A tyrosine on a β-strand, with a phenylalanine and a lysine nearby, marks this site on the 14.7 kDa ribonuclease H-like protein from Jeotgalibaca. The binder is an antibody Fv. All structures and binding outcomes described here are computational predictions, and none has been measured in an experiment.

Target (possibly a single domain of the protein): MIRVFIDGAANPKKQQSGIGAVLIDNGQQLQLSKSLTDYYDNHETELIALQYVLDYLLESNKQDELIFCHSDSKMLVDAVNKRYSRKENHMKHLNLILTSLKKFSQFYLKWVPERDNRGADQLARVALNK

Starting design: VH: EVQLVQSGPELKKPGASVKVSCKASGYKFKKSYLNWVRQAPGQGLEWMGWINVGKGKPTYADDFKGRFVFSLDTSVSTAYLQISSLKAEDTAVYYCERLHKNNNWGQGTLVTVSS VL: DIQVTQSPSSLSASVGDRVTITCITSTDPLAFWNWYQQKPGKVPKLLISGDTNLLPGVPSRFSGSGSGTDFTLTISSLQPEDVATYYCLQLDVDTFTFGQGTKVEIK

Modelled complex:
Amino acid sequence: MIRVFIDGAANPKKQQSGIGAVLIDNGQQLQLSKSLTDYYDNHETELIALQYVLDYLLESNKQDELIFCHSDSKMLVDAVNKRYSRKENHMKHLNLILTSLKKFSQFYLKWVPERDNRGADQLARVALNK
Amino acid sequence: EVQLVQSGPELKKPGASVKVSCKASGYKFKKSYLNWVRQAPGQGLEWMGWINVGKGKPTYADDFKGRFVFSLDTSVSTAYLQISSLKAEDTAVYYCERLHKNNNWGQGTLVTVSS
Amino acid sequence: DIQVTQSPSSLSASVGDRVTITCITSTDPLAFWNWYQQKPGKVPKLLISGDTNLLPGVPSRFSGSGSGTDFTLTISSLQPEDVATYYCLQLDVDTFTFGQGTKVEIK
Repeated sequence: MIRVFIDGAANPKKQQSGIGAVLIDNGQQLQLSKSLTDYYDNHETELIALQYVLDYLLESNKQDELIFCHSDSKMLVDAVNKRYSRKENHMKHLNLILTSLKKFSQFYLKWVPERDNRGADQLARVALNK
Repeated sequence: EVQLVQSGPELKKPGASVKVSCKASGYKFKKSYLNWVRQAPGQGLEWMGWINVGKGKPTYADDFKGRFVFSLDTSVSTAYLQISSLKAEDTAVYYCERLHKNNNWGQGTLVTVSS
Repeated sequence: DIQVTQSPSSLSASVGDRVTITCITSTDPLAFWNWYQQKPGKVPKLLISGDTNLLPGVPSRFSGSGSGTDFTLTISSLQPEDVATYYCLQLDVDTFTFGQGTKVEIK
């Protein structure tokens, strides 16, 4: 069983984007922080953050674990649960996410307020300044 | 088609042991967790715990630590629940359930513990 | 100890009525919730996974909602085939916990 927190960050003025995640597996914490090569807006960075974590979990052979994932993005949680986003560039990222999710046995995604997502938010902001 | 087929009903005396089987078919057995769920007659559902089939690792609910043992035989895609030192209060239907997005239940196994 | 309180324990309603079943927990706002239906003499059936996700083949009159420690199953228009006992299940990192069940009957 693995608990996951994800967040994205964007700075439009500096054309910088980043993602952050905290993974908790058997009381052990893993912190992920990645600066994105291209600029993506706040909503796109949330989608990319989820995809990054799914890729990490697949590469680590964790797809058969019970995964509890949390995000402070209502757009992300709604899009994944409905399997649809109206915006074409969001739908492009979402399609990759949905394809990856087919490989998972038990994946749960739930919204949390920002105050409960501080670790992932900080990691995403750190990635912006790299 | 995914199926979980459990062993037949058991009638036991207090102090005996029982082993309930749950045979899986129609999916990759090592790709999910299996829950064990108890329902005493006229009562609600109780989560007993799960087994991570891929790792062979059981996790027990607090009330089921001790006399209850989850095990596997992956060569025949079968999970087992063993109950030792049976008590009258162990009389219940025992279900195996696949913890997966395409949830599936076994048909249940009635265990009756009576003098 | 995680405590899950399901209410009501039973209810009787007419065909077409809106029915609401609530589960309240004393802990962890990060938990997820499943809802199960068990018809008399049948095995339980998963209706709703992960708070709000209807399983395939579940009628759209069923919905799950809630936040924090308060979670609700709603049947928007009760039908005769909905006579069953309903259970919530709290899914937490270390343990799962069933509610006590709600028996739903038709008047």

Binder residues carry the prefix H: or L: for the heavy or light chain, and target residues have none. Numbering is sequential along each chain. Each mutant is built on and compared with the baseline, the best design up to that point.

In the starting model, the light chain covers the strands bearing R3, F5, F68, H70, Y108 and K110. The heavy chain meets the loops around D64, E65 and S105.

The first mutant, V to I at position L:93 in CDR-L3, leaves the modelled interface essentially unchanged. Both side chains rest against M1 and R3, and L:S49 gains a hydrogen bond to Y108. The extra carbon seems to be accommodated without benefit, so valine stays.

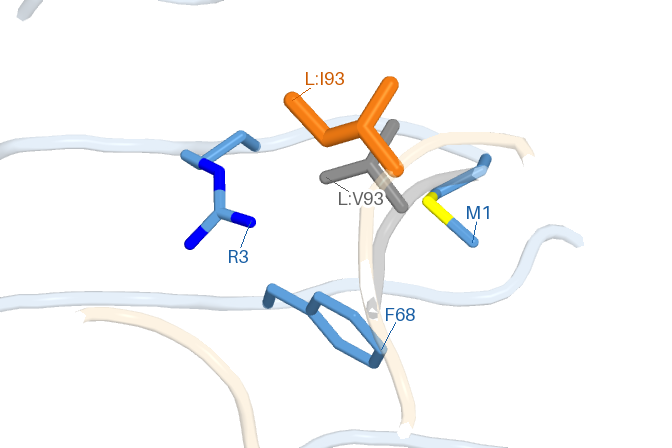
V to I at L:93 near M1, R3 and F68, with the old side chain gray, the new one orange and target residues blue. Only one of the repeated predictions is pictured each time, with dashes for its possible hydrogen bonds; the discussion ignores those that don't recur across predictions.

With F to D at position L:32 in CDR-L1, the modelled interface deteriorates sharply. The phenylalanine lies against F68, H70, Y108, L109 and K110, whereas the aspartate mutant cannot be placed reliably. A small carboxylate presumably cannot replace a broad ring on this partly aromatic surface, even with K110 nearby.

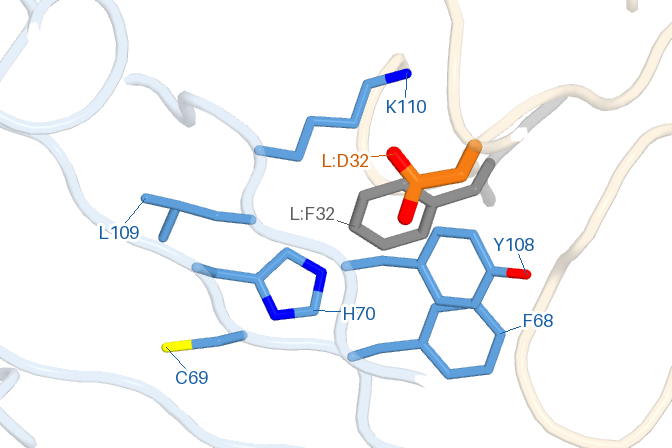
F to D at L:32, with F68, C69, H70, Y108, L109 and K110.

Combining N to V at H:52, K to F at H:101, F to D at L:32 and D to K at L:92 is strongly disfavored by the calculation. No dependable binding mode emerges. In the baseline, H:N52 grazes E65, H:K101 hydrogen-bonds to the backbone of K102, F104 and S105, and L:D92 forms a salt bridge with R3. Reversing that charge could repel R3, but aspartate at L:32 is damaging enough alone to obscure the other effects.

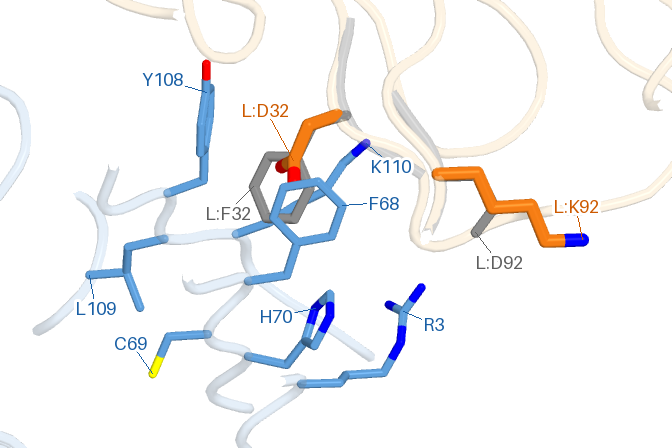
F to D at L:32 and D to K at L:92, overlaid on the earlier pose, with R3, F68, H70, Y108 and K110.

L to Q at position L:55 in CDR-L2 outperforms the baseline in silico and is carried forward. Neither residue makes lasting contact with the target, and H:H100 loses a backbone hydrogen bond to Q106. The contacts do not explain the gain.

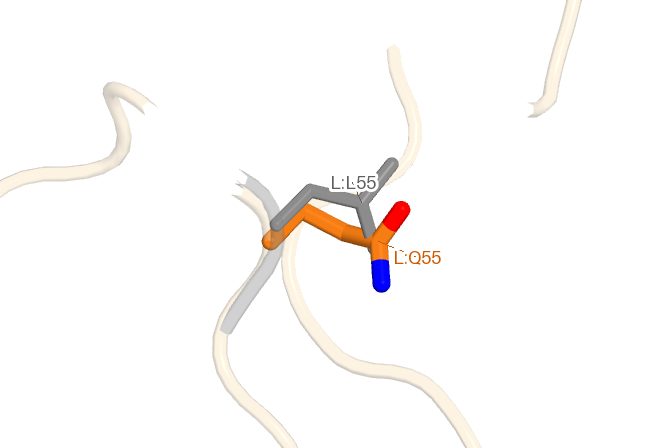
L to Q at L:55, with no target residue close enough to draw.

The calculation is indifferent to L to M at position H:99 in CDR-H3. The backbone hydrogen bond to Q106 persists, while the side chain shifts from Q106 to L66, which L:F96 no longer touches. This looks like an even exchange of contacts, and the baseline stands.

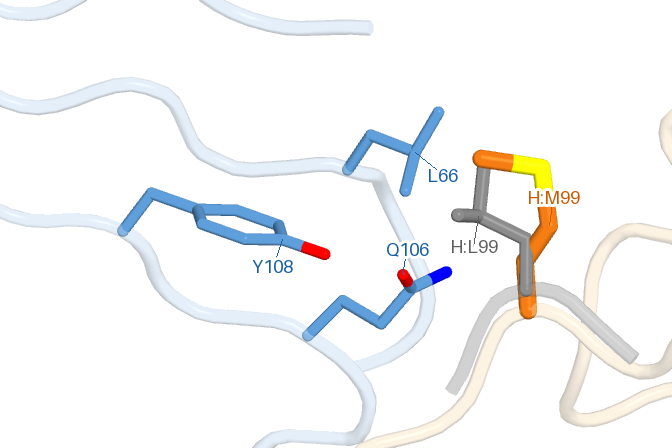
L to M at H:99, with L66, Q106 and Y108.

A to S at position L:31 in CDR-L1 makes no appreciable difference in silico and is not kept. Either residue hydrogen-bonds to K110 through its own backbone, which needs no hydroxyl. H:H100 recovers its bond to Q106, while L:L30 loses contact with F5 and L:D51 sits less snugly against K110.

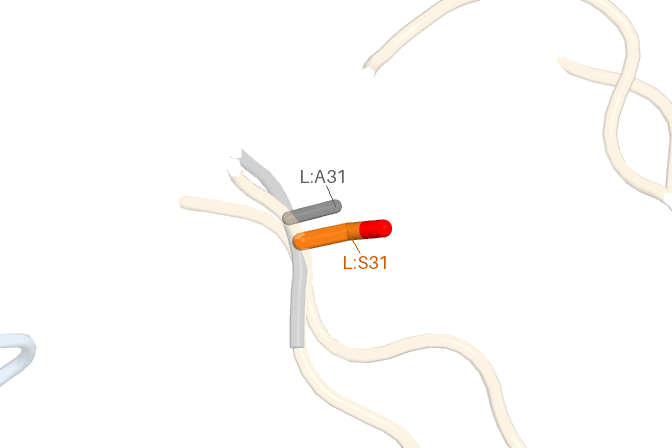
A to S at L:31, with no target residue near enough to show.

A mutant carrying Y to R at H:33, L to K at H:99, D to F at L:51 and D to K at L:94 underperforms severely in silico. Its placement on the target is uncertain. It gives up the tyrosine that hydrogen-bonds to E65 and the M1 backbone, the leucine against Q106, and the salt bridge from L:D51 to K110; L:D94 only brushes M1. Lost anchors and added positive charge could both contribute.

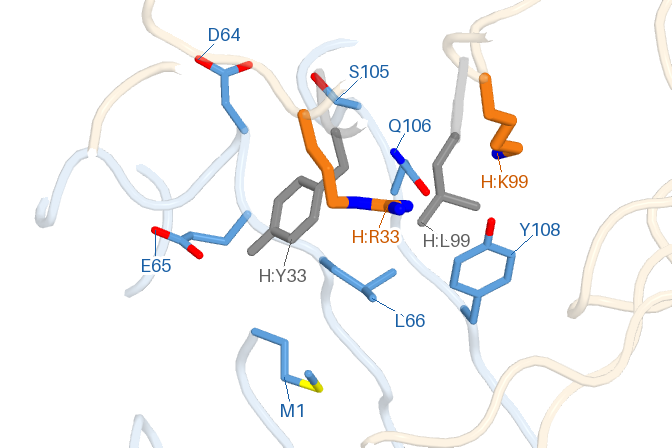
Y to R at H:33 and L to K at H:99, with M1, D64, E65, L66, Q106 and Y108.

With K to T at H:30, N to F at H:52, L to M at H:99 and T to V at L:52, the modelled interface improves, and this mutant becomes the baseline. H:F52 in CDR-H2 lies against D64 and E65, where asparagine only grazed E65. L:V52 in CDR-L2 makes fuller contact with N81 than threonine did. H:M99 keeps the Q106 contacts, and H:30 stays clear of the target. The added packing plausibly outweighs small losses at L66, Y108 and K110, though no single substitution can be credited.

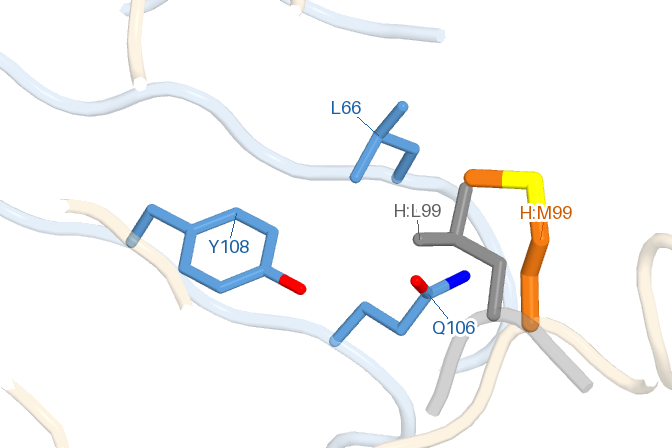
L to M at H:99, beside L66, Q106 and Y108.

W to L at H:50, F to Q at L:32, G to Y at L:50 and V to M at L:93 are together disfavored by the calculation. L:Q32 retains only F68 from the ring's contacts, and H:L50 loses a marginal touch on M1. L:Y50 in CDR-L2 reaches L66, F68, Q106 and Y108, and L:M93 extends to R3 and I24. These additions apparently fail to offset the losses, which include the salt bridge from H:K55 to E65.

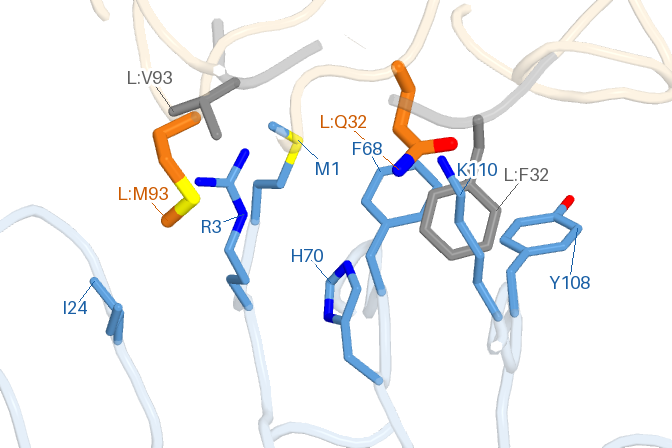
F to Q at L:32 and V to M at L:93, with M1, R3, I24, F68, H70, Y108 and K110.

P to T at position H:58 in CDR-H2 performs on a par with the baseline in silico. Neither residue engages the target, which fits a neutral result, and the baseline is retained.

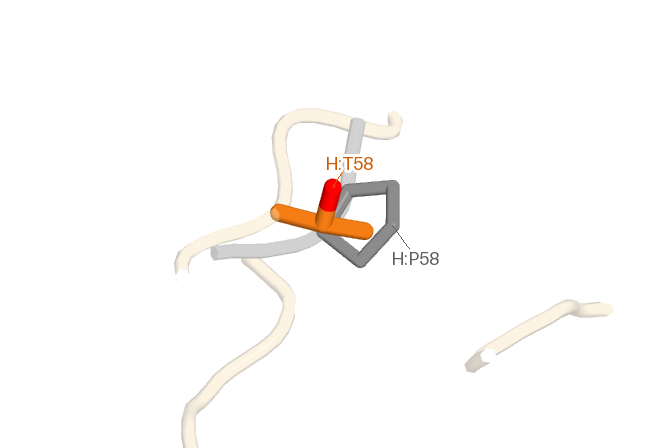
P to T at H:58, with no target residue in drawing range.

The modelled interface deteriorates with K to T at H:101, L to W at L:30 and V to Y at L:93. Threonine in CDR-H3 loses the lysine's hydrogen bonds to the K102–S105 backbone. Tryptophan in CDR-L1 keeps H70 and V112 but loses F5 and the backbone bond to R3. L:Y93 adds contact with R3, yet the salt bridge from L:D92 disappears. The larger rings may disturb the fit around R3.

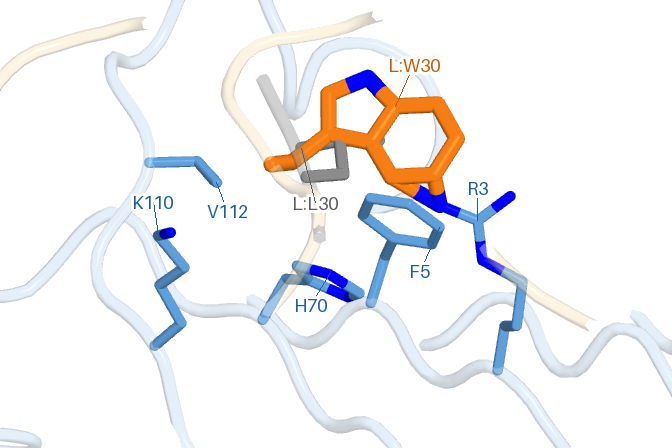
L to W at L:30, with R3, F5, H70, K110 and V112.

K to T at H:28, K to Q at H:57 and P to T at H:58 are jointly favored by the calculation and form the new baseline. None of the original residues holds the target, and of the replacements only H:Q57 skims it, at N26. H:W50 gains contact with M1 and L:V93 with R3, while H:K31 loses its salt bridge to D64. Removing peripheral positive charge from CDR-H1 and CDR-H2 may help, but the contacts offer no clear explanation.

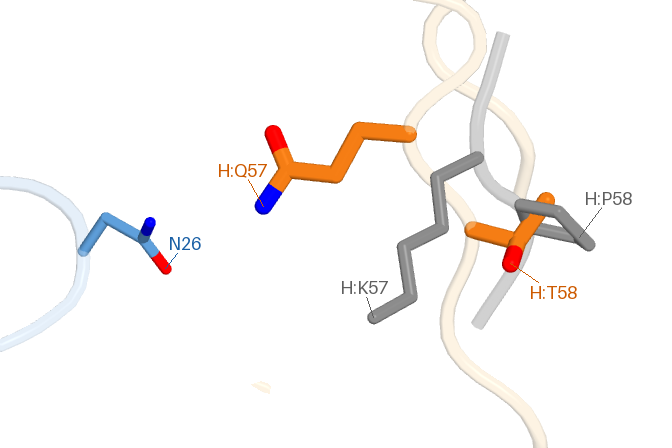
K to Q at H:57 and P to T at H:58, with N26.

A mutant with F to M at L:32, S to P at L:49 and D to G at L:92 falls far below the baseline in silico. Methionine keeps F68, Y108 and K110 but misses H70 and L109, suggesting that a flexible hydrophobic chain covers less than a ring. Proline at framework position L:49 loosens the contact with Y108, and glycine removes the salt bridge to R3. Any of these could contribute.

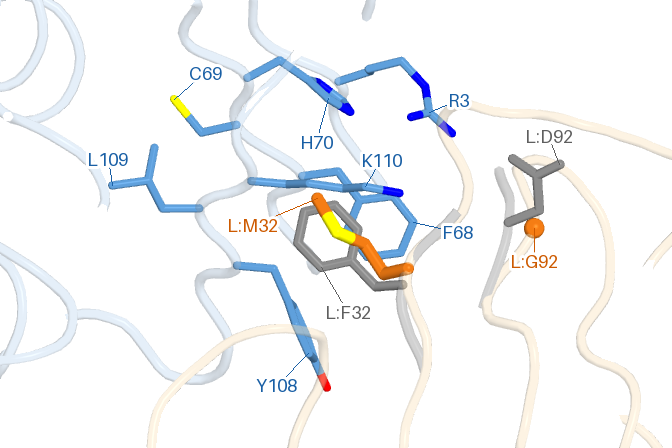
F to M at L:32 and D to G at L:92, with R3, F68, H70, Y108, L109 and K110.

The calculation strongly disfavors the combination of K to H at H:31, F to Y at H:52, K to P at H:101 and V to I at L:93. Proline has neither a backbone NH nor an ammonium group, and the hydrogen bonds to K102, F104 and S105 vanish, which is a likely cause. H:Y52 also loses D64 while keeping E65. H:H31 still touches D64, and L:I93, neutral alone earlier, trades F68 for M1.

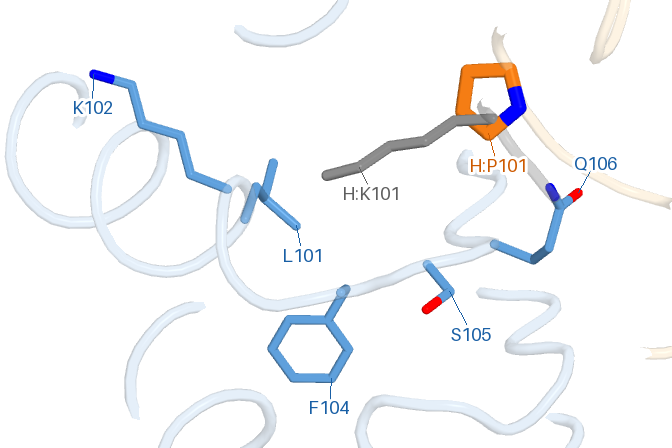
K to P at H:101, with L101, K102, F104, S105 and Q106.

Introducing A to W at L:31, G to V at L:50 and V to W at L:93 makes the modelled interface deteriorate markedly. L:W31 keeps the backbone bond to K110 and reaches R3, and L:V50 meets F68 and Y108. L:W93, however, leaves R3 and F68 for I24, and H:K101 loses its bonds to K102 and F104. The added bulk may shift the whole Fv, so that new contacts displace established ones.

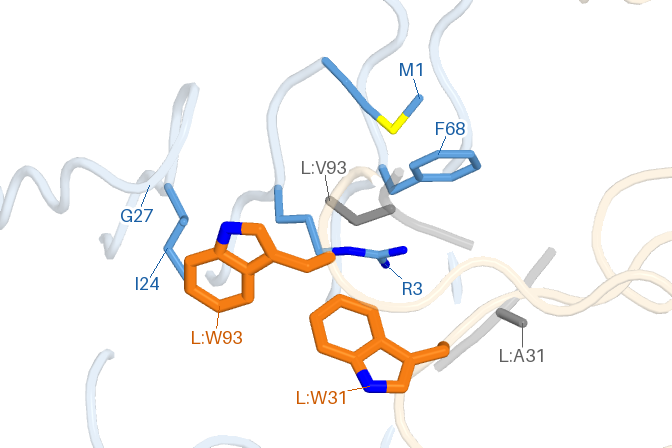
V to W at L:93 and A to W at L:31, with M1, R3, I24, G27 and F68.

Y to E at H:33, P to L at L:29 and G to E at L:50 together underperform by a wide margin in silico. The calculation finds no trustworthy arrangement of the complex. H:Y33 in CDR-H1 had hydrogen-bonded to E65 and the backbone of M1 and L66, whereas L:P29 and L:G50 only skimmed K110 and Y108. Glutamate at H:33 would remove the ring and probably be repelled by D64 and E65, though its effect is not isolated.

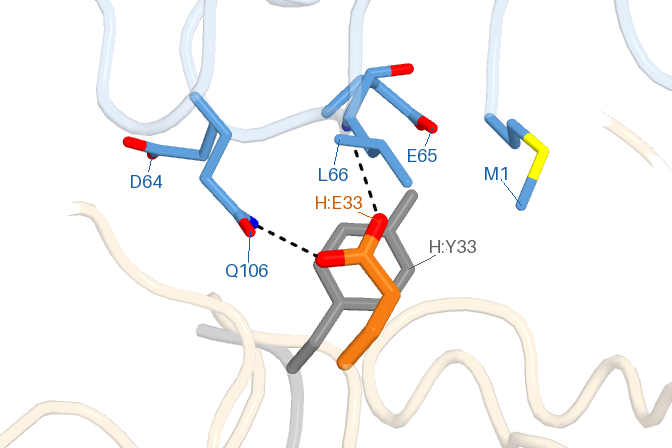
Y to E at H:33, with M1, D64, E65, L66 and Q106.

F to I at position H:52 is disfavored by the calculation. Isoleucine makes no lasting target contact where phenylalanine covers D64 and E65. Neighboring contacts also loosen, including H:W50 with M1 and H:Y33 with the L66 backbone, despite gains elsewhere at L66 and Y108. The position seems to need the reach and flat face of phenylalanine more than hydrophobicity alone.

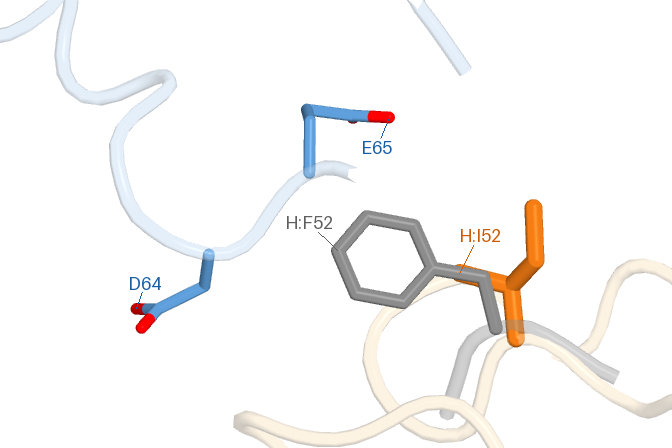
F to I at H:52, with D64 and E65.

The best design overall is the baseline carrying H:T28, H:T30, H:F52, H:Q57, H:T58, H:M99, L:V52 and L:Q55. It far outperforms the starting design in silico, and its interface is predicted with confidence.

Final design: VH: EVQLVQSGPELKKPGASVKVSCKASGYTFTKSYLNWVRQAPGQGLEWMGWIFVGKGQTTYADDFKGRFVFSLDTSVSTAYLQISSLKAEDTAVYYCERMHKNNNWGQGTLVTVSS VL: DIQVTQSPSSLSASVGDRVTITCITSTDPLAFWNWYQQKPGKVPKLLISGDVNLQPGVPSRFSGSGSGTDFTLTISSLQPEDVATYYCLQLDVDTFTFGQGTKVEIK

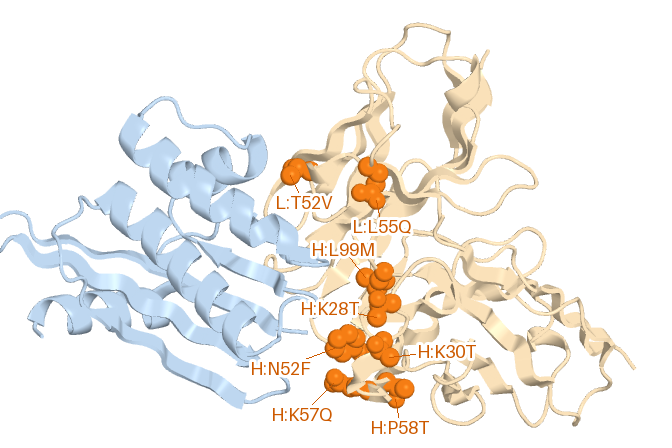
The final complex, with the target pale blue, the binder pale orange and side chains that differ from the start as orange spheres.

For this target, the predictions favor phenylalanine at L:32, spread across F68, H70, Y108, L109 and K110, and phenylalanine at H:52 against D64 and E65. Both preferences have support from single substitutions. Combined substitutions suggest keeping tyrosine at H:33 for the M1, E65 and L66 region, lysine at H:101 for the K102–S105 backbone, leucine at L:30 by F5, and aspartates at L:51 and L:92 opposite K110 and R3. Modest side chains suffice at L:31 (alanine or serine), L:93 (valine or isoleucine) and H:99 (leucine or methionine).

The calculations argue against replacing the aromatic anchors, removing the salt bridges to R3 and K110, or adding bulk at L:30, L:31, L:50 and L:93, although most of these changes appear only in combination. Additional contacts do not reliably raise predicted affinity when existing ones are displaced. Neutral polar residues at the periphery accompany the computed gains, for reasons the contacts leave unresolved.